Biochemist: What is the target, and where does the binder sit on it?

Structural biologist: It is an FHA domain-containing protein from Thermogemmatispora sp. The site is an arginine-rich stretch of loops and neighbouring strands, faced by a three-helix minibinder of 65 residues. Every structure and binding change here is a computational prediction, not an observation.

Biochemist: The target sequence is: MHEQSTLIEAPAITEKAPSRQVPAQLVHLTTGEIFPLSRPEMIIGRRDPIRNLYPDISLADKMVGRRHACIRNRQGTFTIEDLHSRNRTRLNGNFLPPGQERSLKHGDILRFGNIEMRFELINGHQPSAQKKE

The starting binder is: QYPEYADDEFRDLLEGGTEAEAREYDRDAMKNARENLAQNATEADRRDFAESDRLVEEAILRRFQ

This is the structural model for those sequences.
Amino acid sequence: MHEQSTLIEAPAITEKAPSRQVPAQLVHLTTGEIFPLSRPEMIIGRRDPIRNLYPDISLADKMVGRRHACIRNRQGTFTIEDLHSRNRTRLNGNFLPPGQERSLKHGDILRFGNIEMRFELINGHQPSAQKKE
Amino acid sequence: QYPEYADDEFRDLLEGGTEAEAREYDRDAMKNARENLAQNATEADRRDFAESDRLVEEAILRRFQ
């Protein structure tokens, strides 16, 4: 274990092959931009630099609230929650009641304001997790 | 205290803006949702948004009346 574990702003080395696997991502369906879901809780919203508000996933659309929704990784199951956004979050075309978590499945379509994103599980199969003794 | 259903941008306008600004923000933010409610919403969705609209109106009146 390293004693120098304060990793603040470590510059990401751009690599062709990922050195760390992330378990899931969102894909912006209009631009193709990919947002890795690398933290246990990811806030989705519109950036507001004047108020120093920077969501984990920043969407540039005035119909997206500054803190619009949250995706959480709950022990390998991802959930989505609308954070009481004014125009709500849609999951596969249906409005989510604010404050209620719903599980996500690969291929689910999320809509935040006018922005549609696809939730994708990245296949991080444990190559040989079947070791029972 | 403002209703927890209101987003933080609306609450900022209630605290430091004008009634006209708060109403314009809400109208703009809800434009897409109102169009979709007219076409594809369930009754539960319509009820939820109607309650939200009522609470927003109450907050505006309480703040600026």
């Amino acid at each position: 274990m390293h004693e120098q574990s304060t990793l603040i702003e470590a510059p990401a080395i751009t690599e062709k092959a990922p050195s760390r696997q992330v378990p899931a991502q969102l894909v912006h369906l209009t631009t193709g931009e990919i947002f890795p879901l690398s933290r246990p809780e990811m806030i989705i919203g519109r950036r507001d630099p004047i108020r120093n508000l920077y969501p984990d996933i920043s969407l540039a659309d005035k119909m997206v609230g500054r803190r619009h929704a949250c995706i959480r990784n709950r022990q390998g199951t991802f959930t989505i929650e609308d954070l009481h956004s004014r125009n709500r979050t849609r999951l596969n075309g249906n409005f989510l009641p604010p404050g209620q978590e719903r599980s996500l499945k690969h291929g689910d379509i999320l809509r935040f304001g006018n922005i549609e994103m696809r939730f994708e599980l990245i296949n991080g199969h444990q190559p040989s997790a079947q070791k029972k003794e | 205290q403002y209703p927890e259903y209101a987003d933080d941008e609306f609450r900022d306008l209630l605290e430091g803006g004008t009634e006209a600004e708060a109403r314009e923000y809400d109208r703009d933010a809800m434009k897409n949702a109102r169009e979709n409610l007219a076409q594809n919403a369930t009754e539960a969705d319509r009820r939820d948004f109607a309650e939200s609209d009522r609470l927003v109106e109450e907050a505006i009146l309480r703040r600026f009346q």

The first step is Ser52Arg, in the binder's third helix, where serine hydrogen-bonds to target Arg86. What happens?

Structural biologist: The variant is predicted to bind better and becomes the current lead. Arginine bonds to the backbone of target Arg86, which may outweigh its closeness to the positive target Arg88. Other contacts rearrange too, with binder Tyr25 and Asn32 meeting target Arg86 and Asn87, respectively.

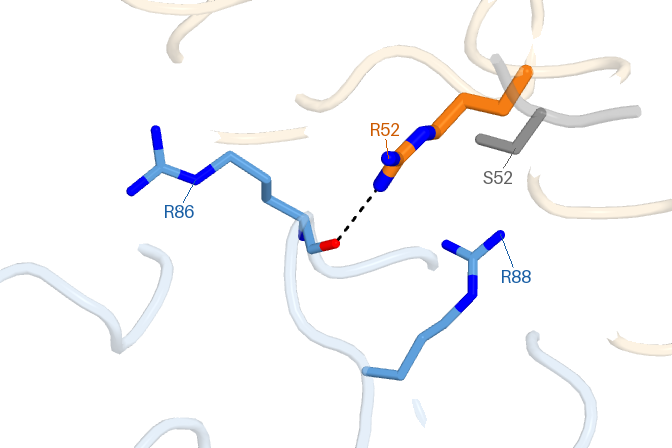
Ser52Arg, with the old side chain in gray, the new one in orange, and target Arg86 and Arg88 in blue. In every panel, a dashed line is a polar contact in that particular model; a bond that most other predictions lack is treated as absent in the text.

Biochemist: So binder Tyr25, in the second helix, now rests on target Arg86. What about Tyr25Glu?

Structural biologist: Computed binding goes down, and the variant has no reliable placement. The ring probably gives that arginine a flat surface that a negative charge cannot replace.

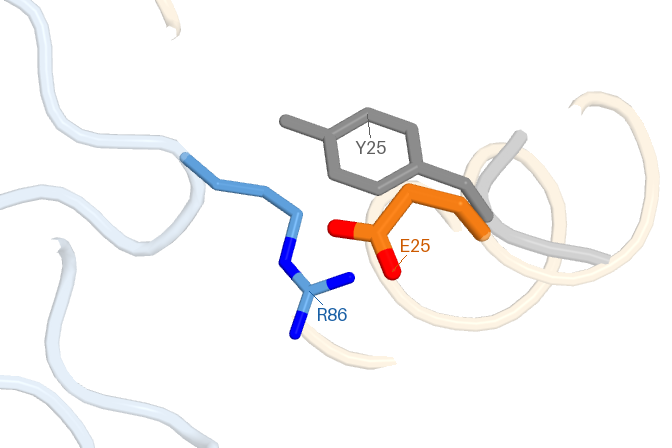
Tyr25Glu overlaid on the earlier pose, beside target Arg86.

Biochemist: Asn40, in a binder loop, hydrogen-bonds to the backbone of target Gly93. How does Asn40Leu fare?

Structural biologist: It comes out behind in the prediction, with its docking uncertain. Leucine is similar in size but has no polar group, so the missing bond is a plausible cause.

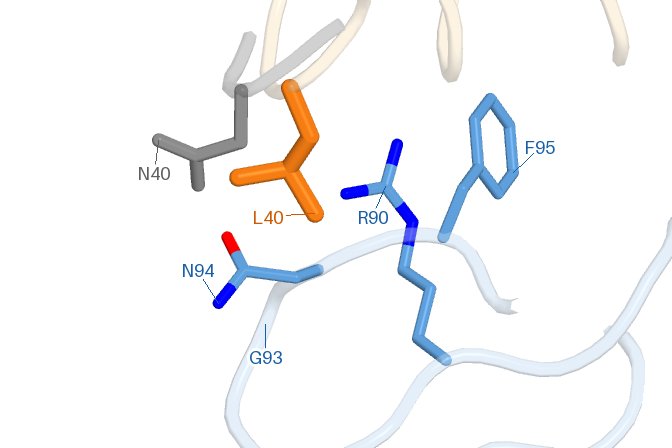
Asn40Leu on the earlier pose, with target Arg90, Gly93, Asn94 and Phe95.

Biochemist: Binder Asn32, in the second helix, touches target Met63 and Asn87 and hydrogen-bonds to the latter. What does Asn32Asp do?

Structural biologist: It is expected to be a much stronger binder, and is carried forward. Aspartate keeps the packing and forms a salt bridge with target Arg86, while binder Asn36 picks up a bond to target Asn87. The gain likely comes from adding a complementary charge with almost no change in shape.

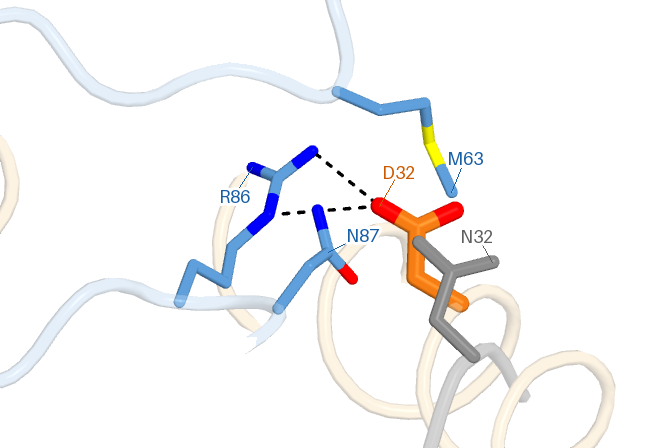
Asn32Asp among target Met63, Arg86 and Asn87.

Biochemist: Near the binder's N-terminus, loop residue Glu4 makes a backbone hydrogen bond to target His84. And with Glu4Asp?

Structural biologist: Computed binding is about the same, so the current lead stays. The bond survives, as suits a contact that doesn't use the side chain.

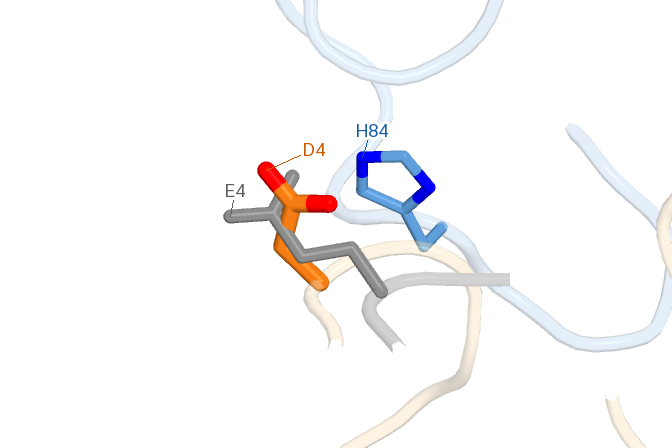
Glu4Asp next to target His84.

Biochemist: What if the charge at that same backbone contact is reversed, with Glu4Lys?

Structural biologist: The prediction is again level, and glutamate stays. Lysine retains the bond to target His84, suggesting that side-chain charge matters little here.

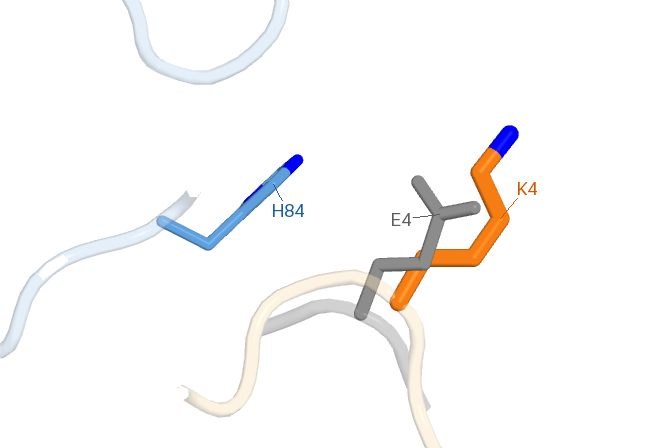
Glu4Lys next to target His84.

Biochemist: Glu9, in the binder's first helix, forms a salt bridge with target Arg46 and lies against target Arg66. How about Glu9Lys?

Structural biologist: That is predicted to bind far worse, and no convincing complex emerges. A positive charge beside those arginines presumably turns attraction into repulsion.

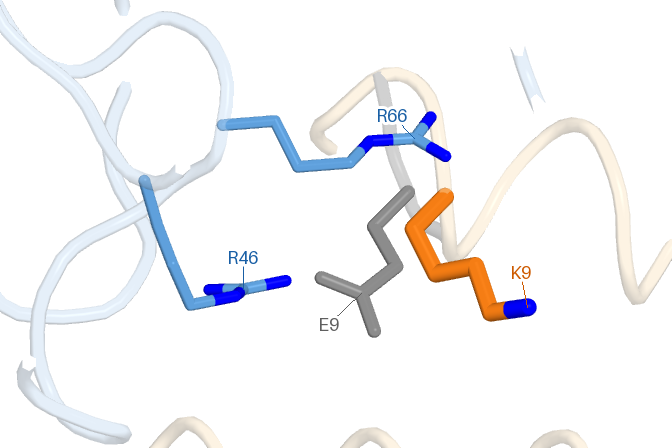
Glu9Lys superimposed on the earlier pose, with target Arg46 and Arg66.

Biochemist: Back at binder Asn40 and its bond to target Gly93, what does Asn40Asp give?

Structural biologist: Computed binding goes down sharply, leaving the pose in doubt. Asparagine may donate its hydrogen bond to a backbone carbonyl, which aspartate's side chain cannot do.

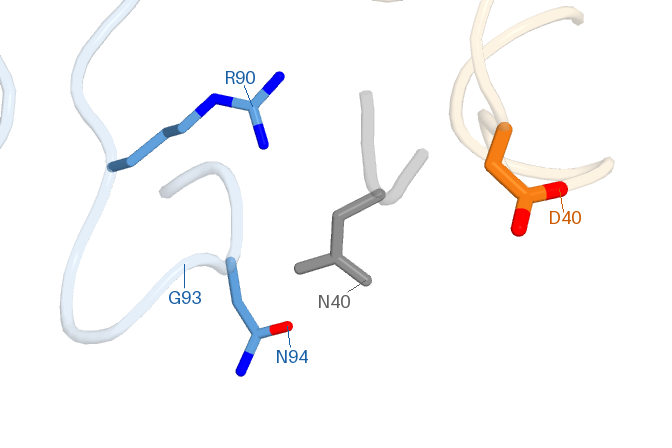
Asn40Asp on the earlier pose, near target Arg90, Gly93 and Asn94.

Biochemist: Binder Asp45, in the third helix, sits against target Phe95. What comes of Asp45Phe?

Structural biologist: It is expected to hurt a great deal, and the binder cannot be placed with confidence. Aromatic rings often pair well, but there may be no room for another here.

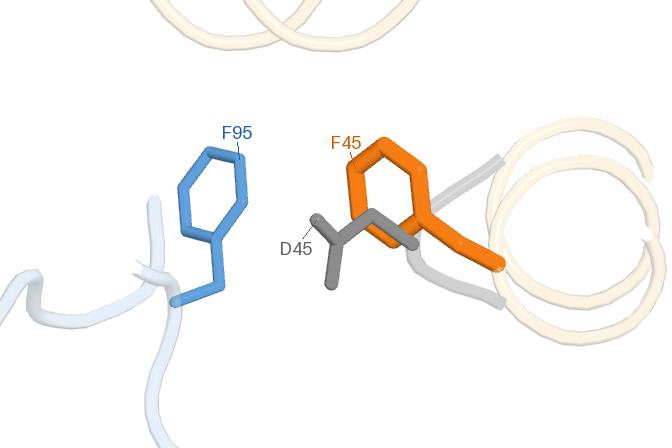
Asp45Phe beside target Phe95.

Biochemist: The next step is Glu9Met, at the binder glutamate that contacts target Arg46 and Arg66. Where does it land?

Structural biologist: Far behind in the prediction. Methionine touches target Arg46 but cannot form the salt bridge, and the binder shifts, bringing its Asp12 near the like-charged target Asp48. The glutamate's charge seems to help hold the whole binder in position.

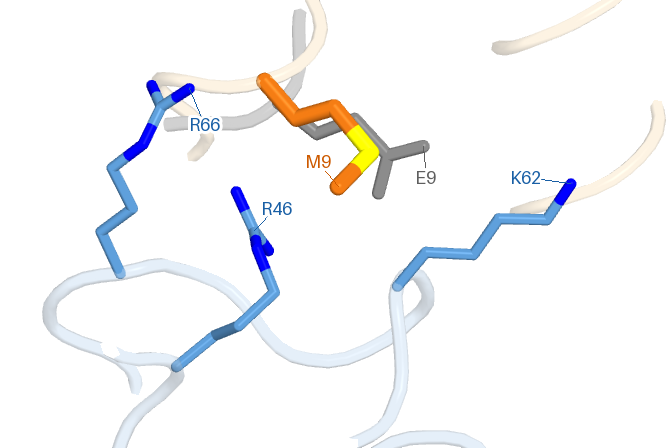
Glu9Met with the old binder laid onto the new pose, showing target Arg46, Lys62 and Arg66.

Biochemist: And Asn40Glu, putting a longer acid where the binder bonds to target Gly93?

Structural biologist: It is expected to be a much weaker binder, with no dependable pose. Leucine, aspartate and glutamate all lack a side-chain hydrogen-bond donor, which points to asparagine's amide as the useful feature.

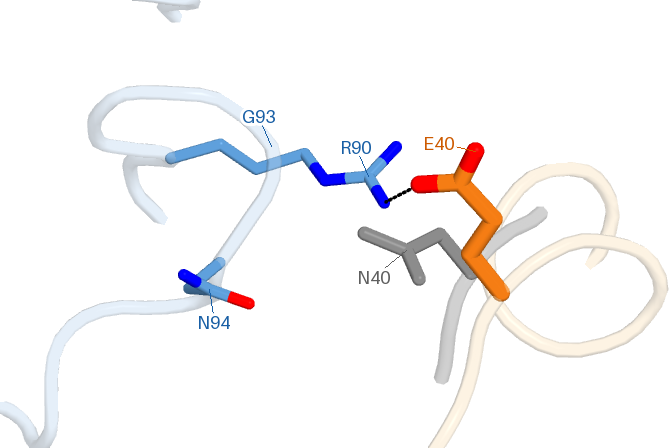
Asn40Glu near target Arg90, Gly93 and Asn94.

Biochemist: Asn36, in the binder's second helix, hydrogen-bonds to target Asn87, touches target Phe95 and has a backbone bond to target Arg90. What about Asn36His?

Structural biologist: It is predicted to bind much worse. Its contacts are uncertain, but a rigid ring may fit poorly among those neighbours.

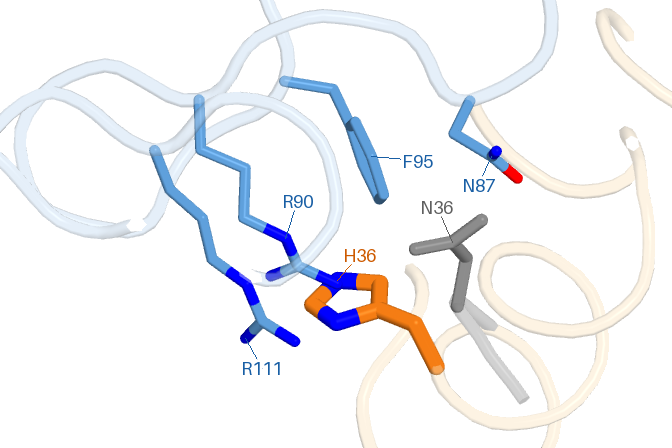
Asn36His overlaid on the earlier pose, with target Asn87, Arg90, Phe95 and Arg111.

Biochemist: How does Asp45Trp do, at the binder's contact with target Phe95?

Structural biologist: Computed binding goes down steeply, and no clear docking emerges. Together with the phenylalanine result, this suggests that bulk is unwelcome, though both edits also remove a negative charge facing a positive target.

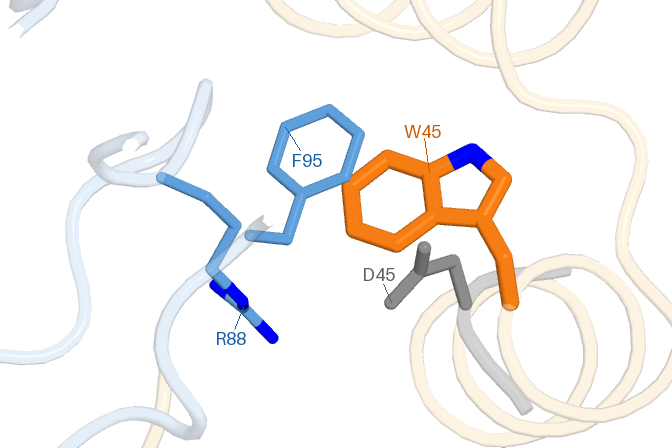
Asp45Trp on the earlier pose, with target Arg88 and Phe95.

Biochemist: Binder loop residue Gln39 has a backbone bond to target Arg90 and a hydrogen bond to target Arg111. What follows from Gln39Asp?

Structural biologist: It comes out behind in the prediction, even though aspartate forms salt bridges with both arginines. The contacts don't readily explain that, although the backbone bond is gone and may be worth more than the new charge pairs.

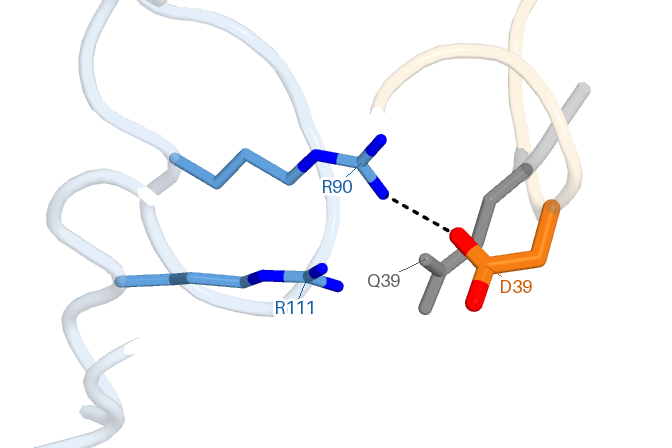
Gln39Asp with target Arg90 and Arg111.

Biochemist: Take binder Asn36 again, beside target Asn87, Arg90 and Phe95. What does Asn36Met do?

Structural biologist: Computed binding goes up, and the edit joins the current lead. Methionine keeps the backbone bond to target Arg90 and nestles against target Met63, Asn87 and Gly113, while binder Glu35 gains a hydrogen bond to target Asn114. A flexible, nonpolar chain can probably follow this surface in a way that neither asparagine nor histidine can.

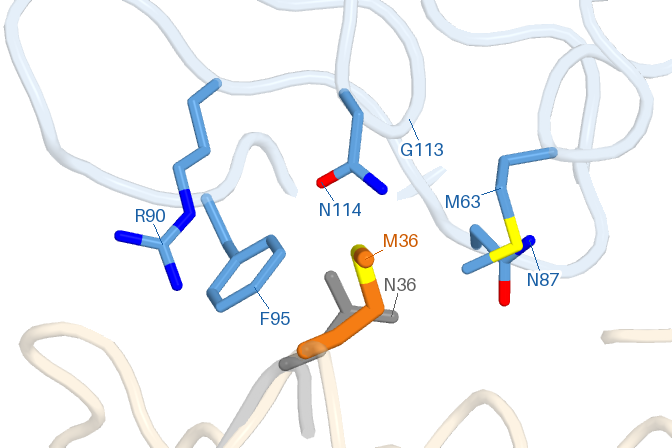
Asn36Met among target Met63, Asn87, Arg90, Phe95, Gly113 and Asn114.

Biochemist: What about Glu9Asn, a polar replacement for the binder glutamate beside target Arg46 and Arg66?

Structural biologist: It is predicted to bind far worse, without a trustworthy pose. Positive, nonpolar and neutral polar replacements all lose heavily, so the negative charge is probably what counts.

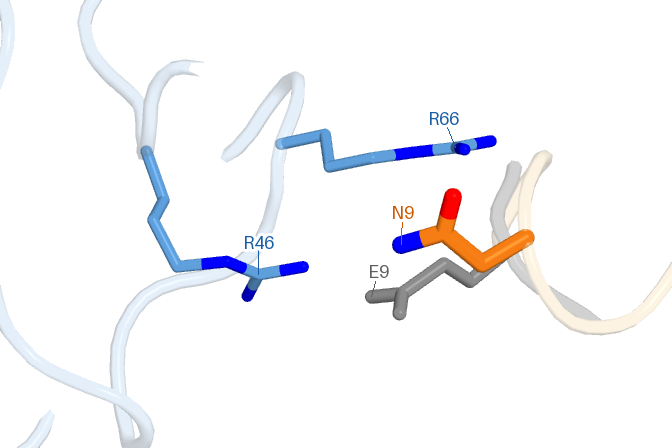
Glu9Asn laid onto the earlier pose, with target Arg46 and Arg66.

Biochemist: Binder Arg52 bonds to the backbone of target Arg86 and lies near target Arg88. How does Arg52Met compare?

Structural biologist: That edit is expected to hurt. Methionine leans on target Arg86 and removes the like-charge pairing, but gives up the hydrogen bond. Serine also lacks that link to the backbone, which supports it as the source of arginine's advantage.

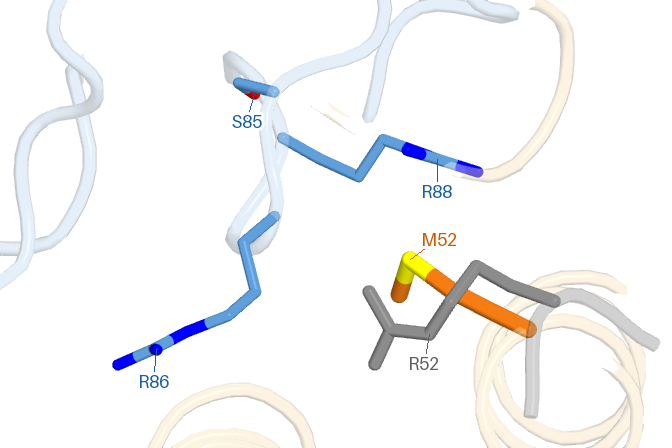
Arg52Met beside target Ser85, Arg86 and Arg88.

Biochemist: Asp53, in the binder's third helix, pairs with target Arg86 in the starting design but has no consistent target contact in the current lead. And Asp53Asn?

Structural biologist: Predicted binding is essentially unchanged, and the edit is not kept. Asparagine finds no lasting partner either, so this charge appears dispensable by now.

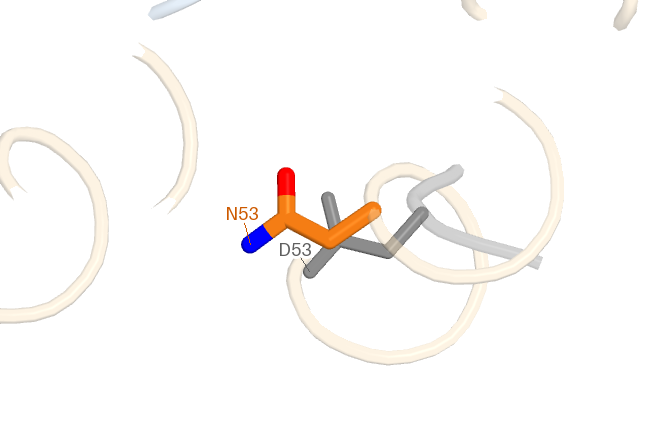
Asp53Asn, with no target residue near enough to be drawn.

Biochemist: Binder Ala29, in the second helix, is tucked against target Arg86. What is the effect of Ala29Ser?

Structural biologist: It comes out far behind in the prediction. Serine only grazes that arginine. A hydroxyl may suit this close contact poorly, and serine favors helices less than alanine does, but the contacts alone don't account for so large a drop.

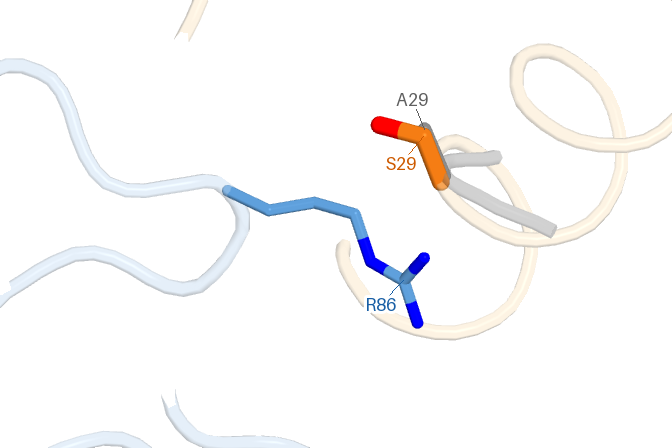
Ala29Ser beside target Arg86.

Biochemist: Which design is best overall?

Structural biologist: Ser52Arg + Asn32Asp + Asn36Met. It is predicted to bind far better than the start, with a confidently modelled interface.

Its sequence is: QYPEYADDEFRDLLEGGTEAEAREYDRDAMKDAREMLAQNATEADRRDFAERDRLVEEAILRRFQ

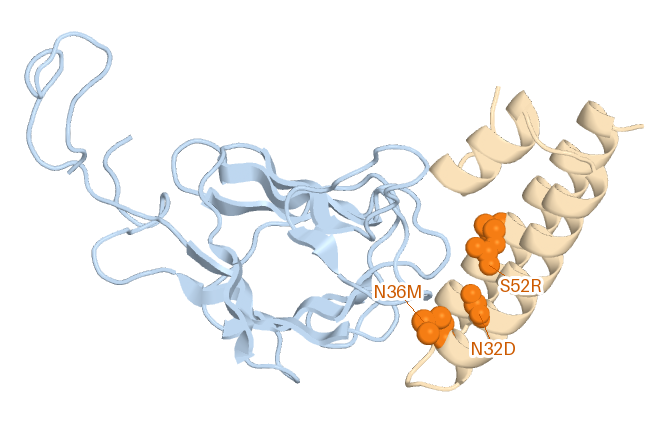
The final complex, with the target in pale blue, the binder in pale orange, and the side chains from Ser52Arg + Asn32Asp + Asn36Met as orange spheres.

Biochemist: What does this target want from a binder, then?

Structural biologist: The predictions favor acids placed at particular arginines. Binder Glu9 pairs with target Arg46, and binder Asp32 with target Arg86. Binder Asp8, Asp12 and Asp48 add salt bridges across target Arg51, Arg66 and Arg88, though no edit tests them.

They also favor surrounding target Arg86 with an aromatic ring at binder position 25, a small nonpolar alanine at 29, and an arginine at 52 that reaches its backbone. Further along the binder, position 36 does best with flexible methionine, and the loop with the amides Gln39 and Asn40. Binder positions 4 and 53 tolerate the changes tried.

The things to avoid in the binder are losing the acid at 9, serine at 29, histidine at 36 and large aromatics at 45. Nor do the predictions reward negative charge everywhere. Positive as this site is, acids at binder positions 25, 39 and 40 all lower computed binding, probably because they displace packing or hydrogen bonds that matter more.